Tuning a nanobody against a Georgenia acetyltransferase

The starting design is a nanobody that sits against a helix and neighbouring loops of its target, a GNAT family acetyltransferase from Georgenia. All structures and outcomes here are computed, and none has been confirmed by experiment.

Target sequence: MTSESSTRAPGRPVRLIEGQAASERAARALAAYFAELDQRFEGGFEQDLLERVPPEEVTPPHGDFLLVTELGTGKVLGCGGVRVLDEGTVELRRMWLVPDVRGQGLGRFLLRALENRARALGGRRVVLSLNRALTEARALYESAGYEPVDAFEENPYVDLFLGKEL

Starting nanobody: EVQLAESGGGLVEPGGSLRLSCAASGRVASIFRTGWGRQAPGKQRELVATINILGSTNYVDSVKGRFTISRDNAKNTVYLQMNSLKPEDTAVYYCNARHLVGGYYLGDSWGQGTQVTVSS

A model of the two together, with the target as the first chain:
Amino acid sequence: MTSESSTRAPGRPVRLIEGQAASERAARALAAYFAELDQRFEGGFEQDLLERVPPEEVTPPHGDFLLVTELGTGKVLGCGGVRVLDEGTVELRRMWLVPDVRGQGLGRFLLRALENRARALGGRRVVLSLNRALTEARALYESAGYEPVDAFEENPYVDLFLGKEL
Amino acid sequence: EVQLAESGGGLVEPGGSLRLSCAASGRVASIFRTGWGRQAPGKQRELVATINILGSTNYVDSVKGRFTISRDNAKNTVYLQMNSLKPEDTAVYYCNARHLVGGYYLGDSWGQGTQVTVSS
Repeated sequence: MTSESSTRAPGRPVRLIEGQAASERAARALAAYFAELDQRFEGGFEQDLLERVPPEEVTPPHGDFLLVTELGTGKVLGCGGVRVLDEGTVELRRMWLVPDVRGQGLGRFLLRALENRARALGGRRVVLSLNRALTEARALYESAGYEPVDAFEENPYVDLFLGKEL
Repeated sequence: EVQLAESGGGLVEPGGSLRLSCAASGRVASIFRTGWGRQAPGKQRELVATINILGSTNYVDSVKGRFTISRDNAKNTVYLQMNSLKPEDTAVYYCNARHLVGGYYLGDSWGQGTQVTVSS
């Protein structure tokens, strides 16, 4: 029982769902993620520069894909994935929240969940690329202890690579 | 797993108009962007207009102000209104969809094409 205000934190109660790499709900969430990227880049998100990641790379034991849903309604509020890059290093990818729920602590909740999944997959370190169009996310990662690291991929949409020891 | 069916092509005089339609079926929930490409004789196919699921549109310069892409989500259908047509617009027009394949990687689906001919 909390003594601070005797009230639950405001916002929406949520459920975390693992193993969603192939689900239709995950496909819908990812479509919204890519549409946001397409909308934010002048000229759109170019087809030749789009990433290809086979589903097994985001399925245990090689990775995982998570959904955050609103308790009660089941509405998908966000998603994120992890994949093992090499021994001890896990890449965080496709972290996204619907716009209406941003700024409510759900981003930090999802990030911690992804870090826990990375540990469970043997990760000692998490890396990510920060898409330059999604600059609002930088503050979240920095507040969670992420620091700049050397580039680990060539990606014209990315200005910054971040990493964190788990 | 995404299928596209085009219609609306035909023969039209310079200055005329046509409206193309593209109906999507299959795993339509995975589509994030739909568009139209065209291939003129002896040329490479080029994407000329796109619309994403958030409503954002993009056009190549050669069609701006003359072509309008729009979407009817209830019918999973995308339209291309082509006005002020020129002989240079003569091509086979293909519907395109960018979508998720297997939940994670991006693929393209293309329709079979519909002929547009602009001749005097």

Numbering runs sequentially along each chain, with no antibody scheme. In the binder's first binding loop, CDR1, Phe32 rests on target Ala31, Phe34 and Ala35, while Arg33 forms a salt bridge with target Asp38. In CDR2, Asn52 hydrogen-bonds to the same aspartate, and Ile53, Leu54 and Ser56 lie along the helix. In CDR3, Leu100 and Leu106 meet target Phe34, while Tyr104 and Tyr105 cover the region around target Val53 and Pro55.

1. Does G102N weaken or strengthen the binder's predicted grip? Neither, the grip is essentially unchanged. Gly102 in CDR3 only grazes target Ala21 and Pro55, whereas asparagine settles against Pro55. A polar amide probably gains little from a nonpolar proline ring. The starting design remains the current lead.

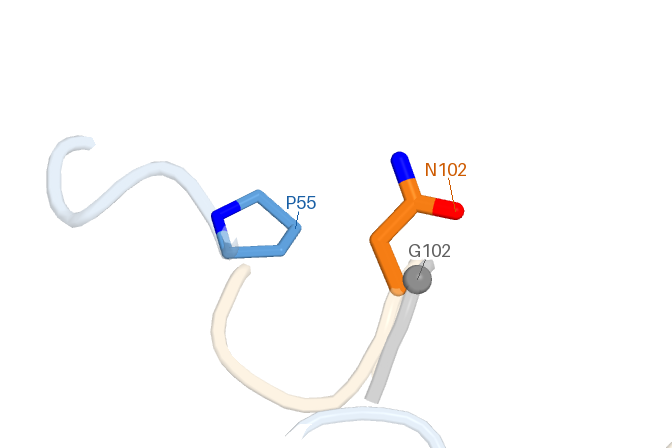
G102N beside target Pro55, with the old side chain gray, the new one orange and target residues blue. Each close-up shows one of several predicted models, with close polar atoms joined by dashes; the text goes by what most predictions agree on, which may be fewer bonds.

2. Is the design with R33V, S56R and Y105N predicted to retain less affinity than the current lead? Yes, it retains less and is set aside. The changes remove the binder's salt bridge to target Asp38, put a long side chain beside target Gln39, and take away the ring covering target Arg52 through Pro55. Any of these could matter, but no reliable pose emerges to show what the replacements do.

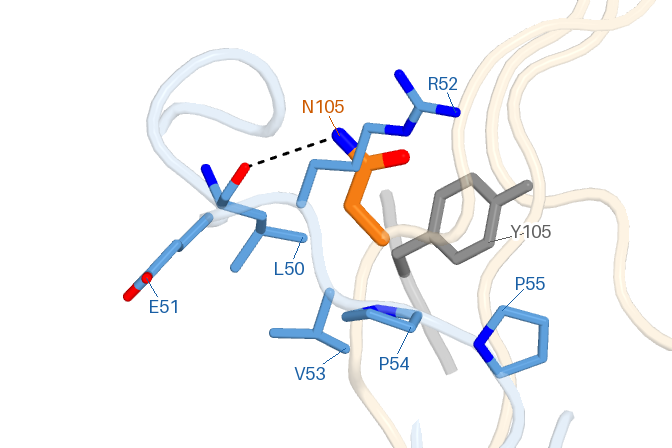
Y105N with the target stretch from Leu50 to Pro55.

3. Is Y104Q worth synthesizing if the goal is tighter binding? No, it is predicted to bind far worse. Binder Tyr104 lies against target Ala21, Val53, Pro55 and Val58, and a flexible, polar glutamine may be a poor substitute on this nonpolar patch. The new design cannot be placed with confidence, so that explanation is tentative. The lead stands.

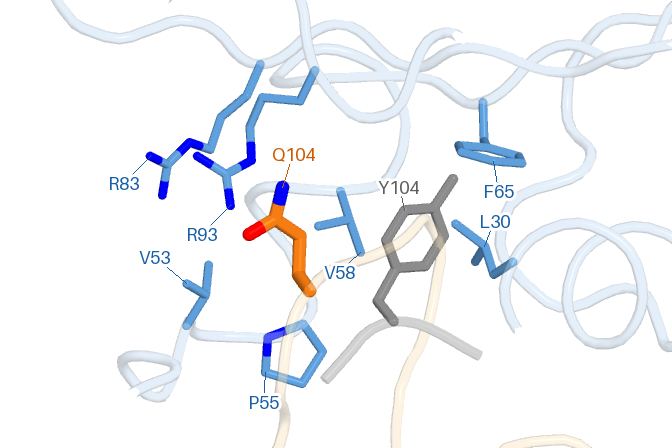
Y104Q among target residues including Leu30, Val53, Pro55, Val58 and Phe65.

4. Where does the design with S30R, S56G and G102R land relative to the current lead? Above it in predicted binding, and it becomes the lead. Binder Ser30 and Gly102 hardly reached the target, but Arg30 forms a salt bridge with target Glu24 and Arg102 forms one with target Glu56. The binder's existing Arg27 also pairs with Glu24, and its Gly56 replaces serine's packing on target Gln39 with a backbone hydrogen bond. Charge pairing plausibly helps, though no single change can take the credit.

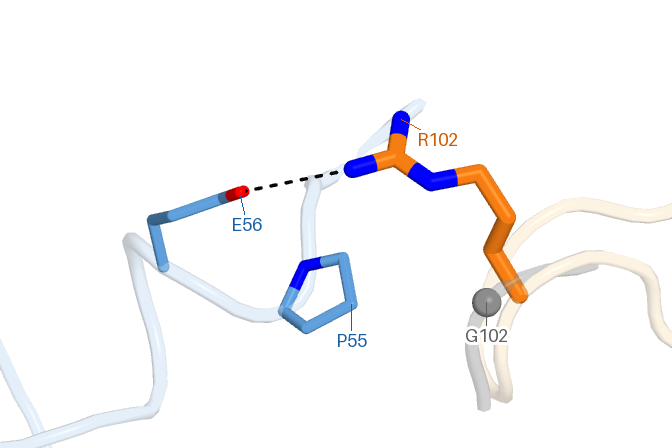
G102R beside target Pro55 and Glu56.

5. Does F32I loosen or tighten the modelled grip? It loosens it, so the lead keeps phenylalanine. Binder Phe32 spans target Ala31, Phe34 and Ala35, while the smaller isoleucine misses Ala35. Binder Arg98 gains a hydrogen bond to the backbone of target Phe45, but binder Arg33 loses one, and CDR2 gives up contacts with target Ala35 and Gln39. In this setting, isoleucine seems to seat the binder less well along the helix.

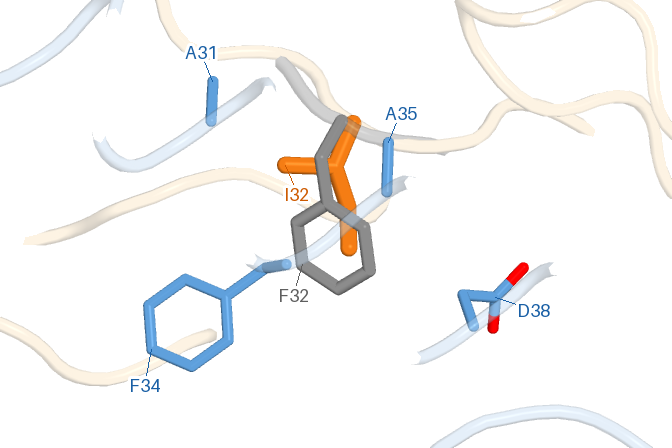
F32I against target Ala31, Phe34, Ala35 and Asp38.

6. Do R33K, L100Q and Y105F leave less predicted affinity than the current lead has? Yes, far less, and none is kept. Binder Lys33 preserves the salt bridge to target Asp38 but lacks arginine's links to target Glu46 and the Phe45 backbone. Binder Gln100 touches target Ala27 and Leu30, giving up leucine's hold on Ala31 and Phe34. Binder Phe105 keeps target Arg52 but loses Val53 and Pro54. The cost may be shared among these thinner contacts.

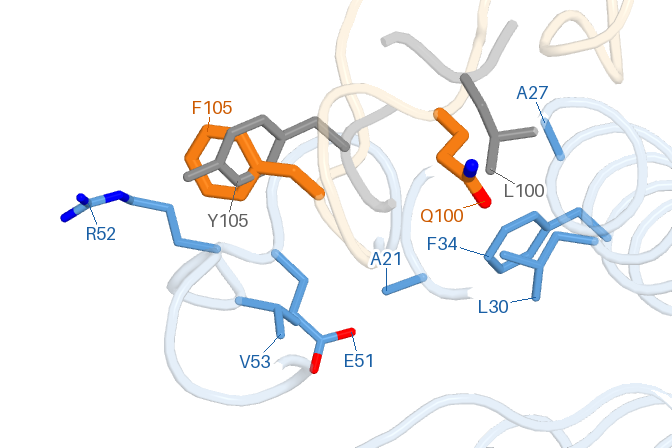
L100Q and Y105F with target residues including Ala27, Leu30, Phe34, Arg52 and Val53.

7. Is a design with F32L, N58Y and L100V worth making for tighter binding? No, it is expected to bind far worse, and the lead is unchanged. Binder Leu32 keeps phenylalanine's partners, but Tyr58 loses asparagine's contact with target Gly43. Binder Val100 reaches target Ala27 in place of Phe34. The salt bridge from binder Arg33 to target Glu46 also disappears. These shifts do not reveal which change causes so large a drop.

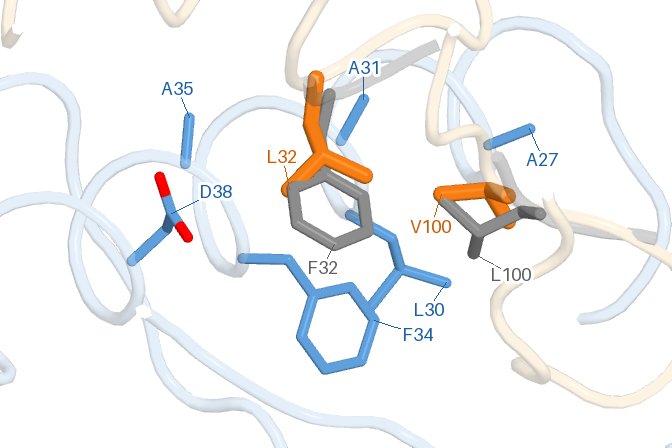
F32L and L100V along target Ala27, Leu30, Ala31, Phe34, Ala35 and Asp38.

8. Where do F32L, N58H and Y104G place the design relative to the current lead? Far below it in the predictions, so all are dropped. In the lead, binder Tyr104 nestles among target Leu30, Val53, Val58, Phe65 and Arg94. Glycine would vacate that space and could make CDR3 floppier. Binder Phe32 on the helix and Asn58 beside target Gly43 are replaced too, and there is no trustworthy pose to help separate the effects.

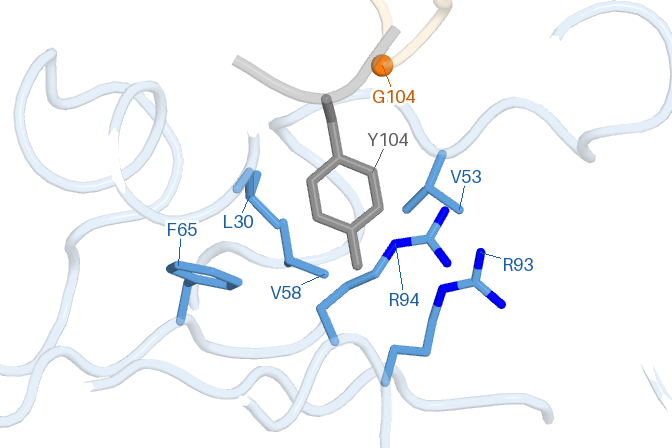
Y104G among target Leu30, Val53, Val58, Phe65, Arg93 and Arg94.

9. Do L100V, G103N and Y104S weaken or strengthen the computed grip? They strengthen it, and all carry forward in a new lead. Binder Val100 keeps target Leu30, Ala31 and Phe34 and adds Ala27. Where binder Gly103 made only glancing contact, Asn103 hydrogen-bonds to the backbone of target Ala21 and Pro55 and rests against Val58. Binder Ser104 gives up most of tyrosine's packing. One reading is that Asn103 takes over anchoring the loop, making a small neighbour acceptable, though the changes are not tested separately.

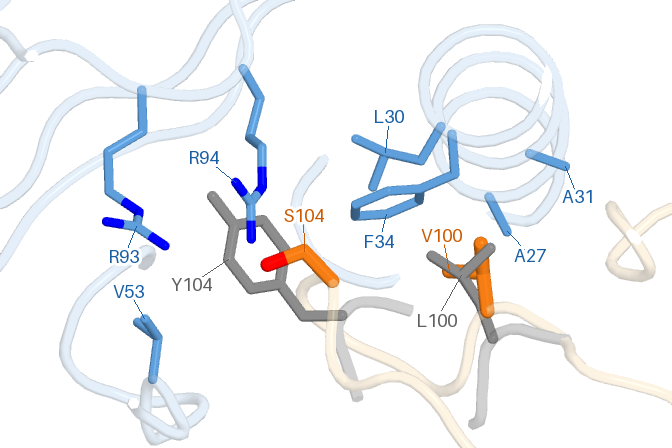
Y104S and L100V with target residues including Leu30, Ala31, Phe34, Val53 and Arg94.

10. Does F32I, made on this lead, leave less predicted affinity? No, the design holds more and becomes the current lead. Binder Ile32 touches target Ala31, Phe34, Ala35 and Asp38 just as phenylalanine did, so its own contacts do not explain the gain. Elsewhere, binder Asn52 and Asn103 gain hydrogen bonds to the target backbone at Ala35 and Ser23 respectively, while some contacts of binder Arg33 and Asn52 lapse. The same change hurt in design 5, which suggests that the altered CDR3 affects what fits in CDR1.

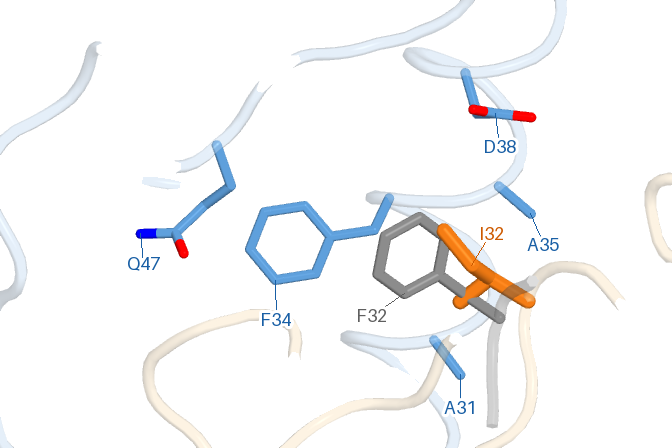
F32I with target Ala31, Phe34, Ala35, Asp38 and Gln47.

11. Would R30L, V100L and L106I together be worth synthesizing for a tighter hold? No, predicted binding is worse, and the lead stays. Binder Leu30 trades the salt bridge to target Glu24 for contact with Arg28. Binder Leu100 touches target Ala27 in place of Ala31, and binder Ile106 loses the backbone hydrogen bond to target Gln47. Binder Asn52 also loses its hydrogen bonds to the helix, hinting that the disturbance spreads beyond the changed positions.

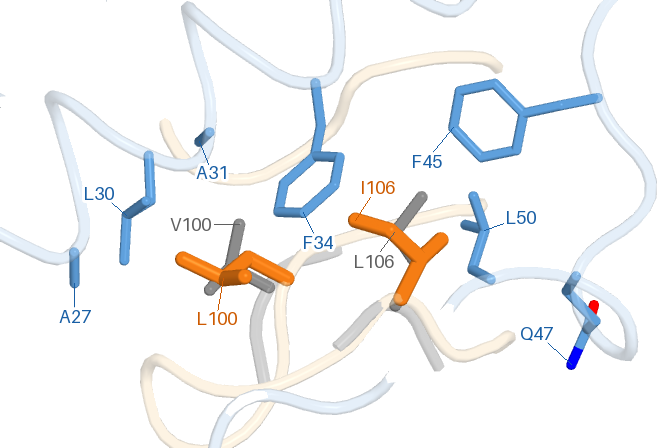
V100L and L106I with target residues including Leu30, Phe34, Phe45, Gln47 and Leu50.

12. Where does R30L alone land relative to the current lead? About on par in predicted binding, so the lead keeps arginine. Leucine again gives up the salt bridge to target Glu24 and lies against target Ala27 and Arg28. That packing may compensate, or binder Arg27 may be partner enough for the glutamate. This points toward V100L, L106I or both as the trouble in design 11.

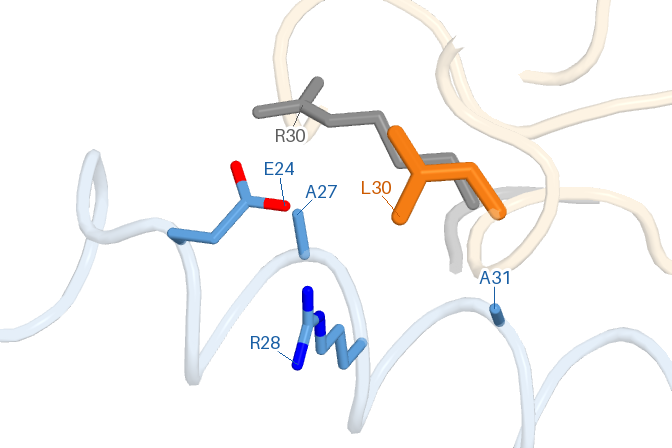
R30L beside target Glu24, Ala27, Arg28 and Ala31.

13. Is the predicted grip weaker or stronger with T57I, R98K and V100L? Weaker, and the changes are not adopted. Binder position 57 has no lasting target contact with either side chain, and position 98 only brushes the target. Binder Leu100 again swaps target Ala31 for Ala27. Despite some gains elsewhere, binder Ile32 and Asn52 lose contacts with target Asp38. The longer leucine may nudge the binder along the helix, although its effect is not isolated.

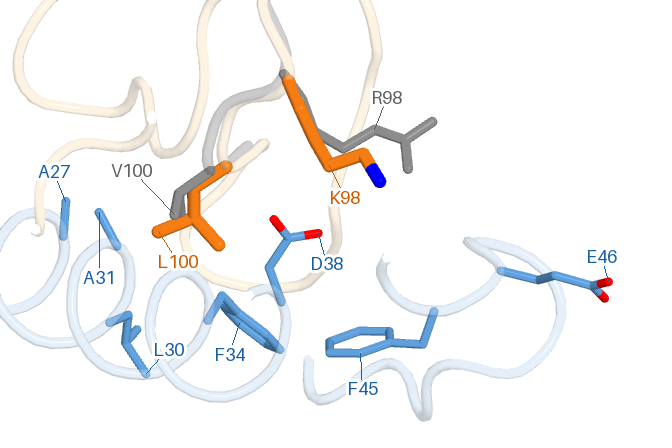
V100L and R98K with target residues including Leu30, Ala31, Phe34, Asp38 and Phe45.

14. Is the design with R98K, V100L and L106I expected to retain less affinity than the current lead? Yes, it retains less, and the lead holds. Binder Lys98 stays at the margin, Ile106 keeps leucine's contacts, and Leu100 adds target Ala27, so the local contacts offer little explanation. Farther away, binder Ile32 loses target Asp38, and binder Asn52 loses its bond to the backbone of target Ala35. V100L is shared with designs 11 and 13, making it a suspect without proving the case.

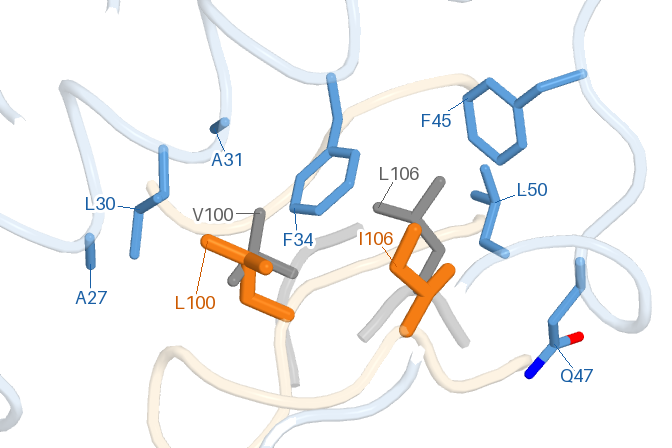
V100L and L106I against target residues including Ala27, Ala31, Phe34, Phe45 and Gln47.

15. Does a design with A29G, I53L and R98A merit synthesis as a tighter binder? No, its predicted binding is far worse, and it is discarded. In the lead, binder Ile53 rests on target Ala35, while binder Ala29 and Arg98 scarcely meet the target. Such light contacts do not explain the size of the loss, and the new pose is uncertain. These residues may help shape the binding loops.

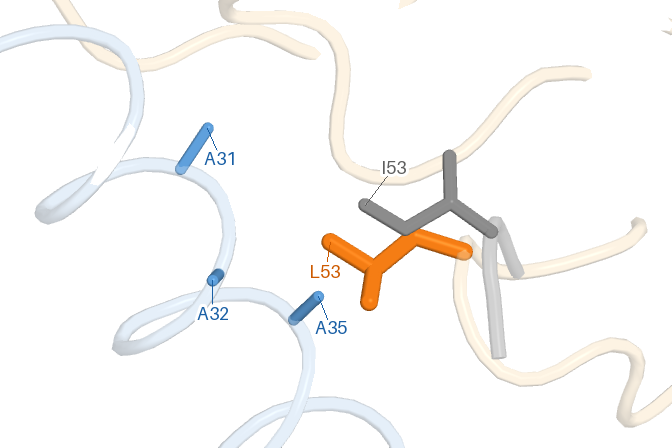
I53L, laid onto the earlier design's pose, beside target Ala31, Ala32 and Ala35.

16. Where does the design with R27K, R102K and L106V stand against the current lead? Far below it in computed binding, so it is not kept. Binder Lys27 preserves the salt bridge to target Glu24, and binder Lys102 leans on target Pro55, which arginine only skimmed. Binder Val106 retains target Phe34 and the backbone bond to Gln47 but exchanges Phe45 for Leu50. Valine may be too short here, though the contacts only partly account for so large a fall.

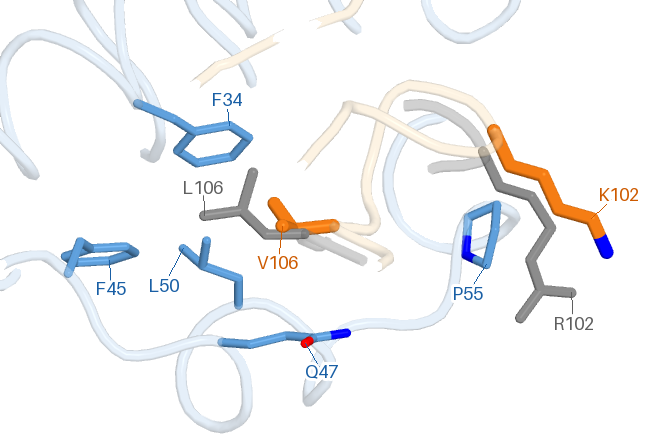
L106V and R102K with target Phe34, Phe45, Gln47, Leu50 and Pro55.

The best overall is design 10, which has a confidently modelled interface and is predicted to bind far better than the start. It carries S30R, F32I, S56G, L100V, G102R, G103N and Y104S.

Final nanobody: EVQLAESGGGLVEPGGSLRLSCAASGRVARIIRTGWGRQAPGKQRELVATINILGGTNYVDSVKGRFTISRDNAKNTVYLQMNSLKPEDTAVYYCNARHVVRNSYLGDSWGQGTQVTVSS

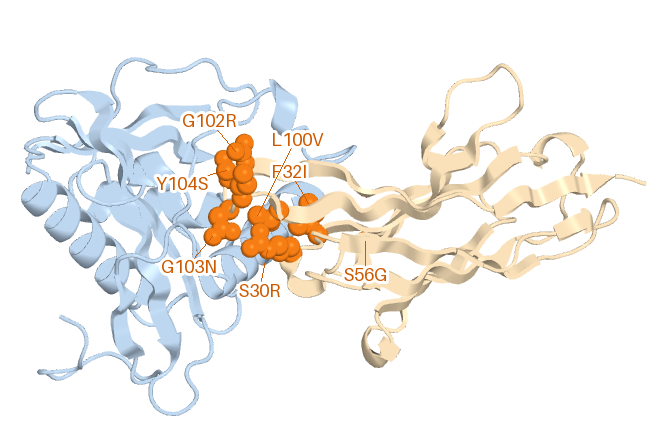
The whole final complex, with the target pale blue, the binder pale orange and side chains that differ from the start as orange spheres.

The predictions favor a binder that covers the target's nonpolar helix face, at Leu30, Ala31, Phe34 and Ala35, with closely fitting aliphatic side chains. Binder Ile32, Ile53, Leu54, Val100 and Leu106 do this, although Ile32 and Val100 each also appear in a losing design with a different CDR3. Around that core, the predictions favor polar partners: binder Arg33 and Asn52 for target Asp38, the backbone of binder Gly56 for target Gln39, and a positive charge near target Glu24. With binder Arg27 present, position 30 accepts arginine or leucine. In CDR3, the favored combination has Asn103 and a small Ser104 hydrogen-bonding to the target backbone, with Tyr105 against target Gln47 and Arg52.

The predictions argue against replacing binder Tyr104 with glutamine in the starting loop. Less certainly, because the changes come in groups, they argue against replacing binder Arg33, Arg98, Tyr105 or Leu106, or restoring Leu100 once CDR3 is reshaped. Even a conservative swap is best judged alongside its neighbours, since the same change can lower predicted binding in one design and raise it in another.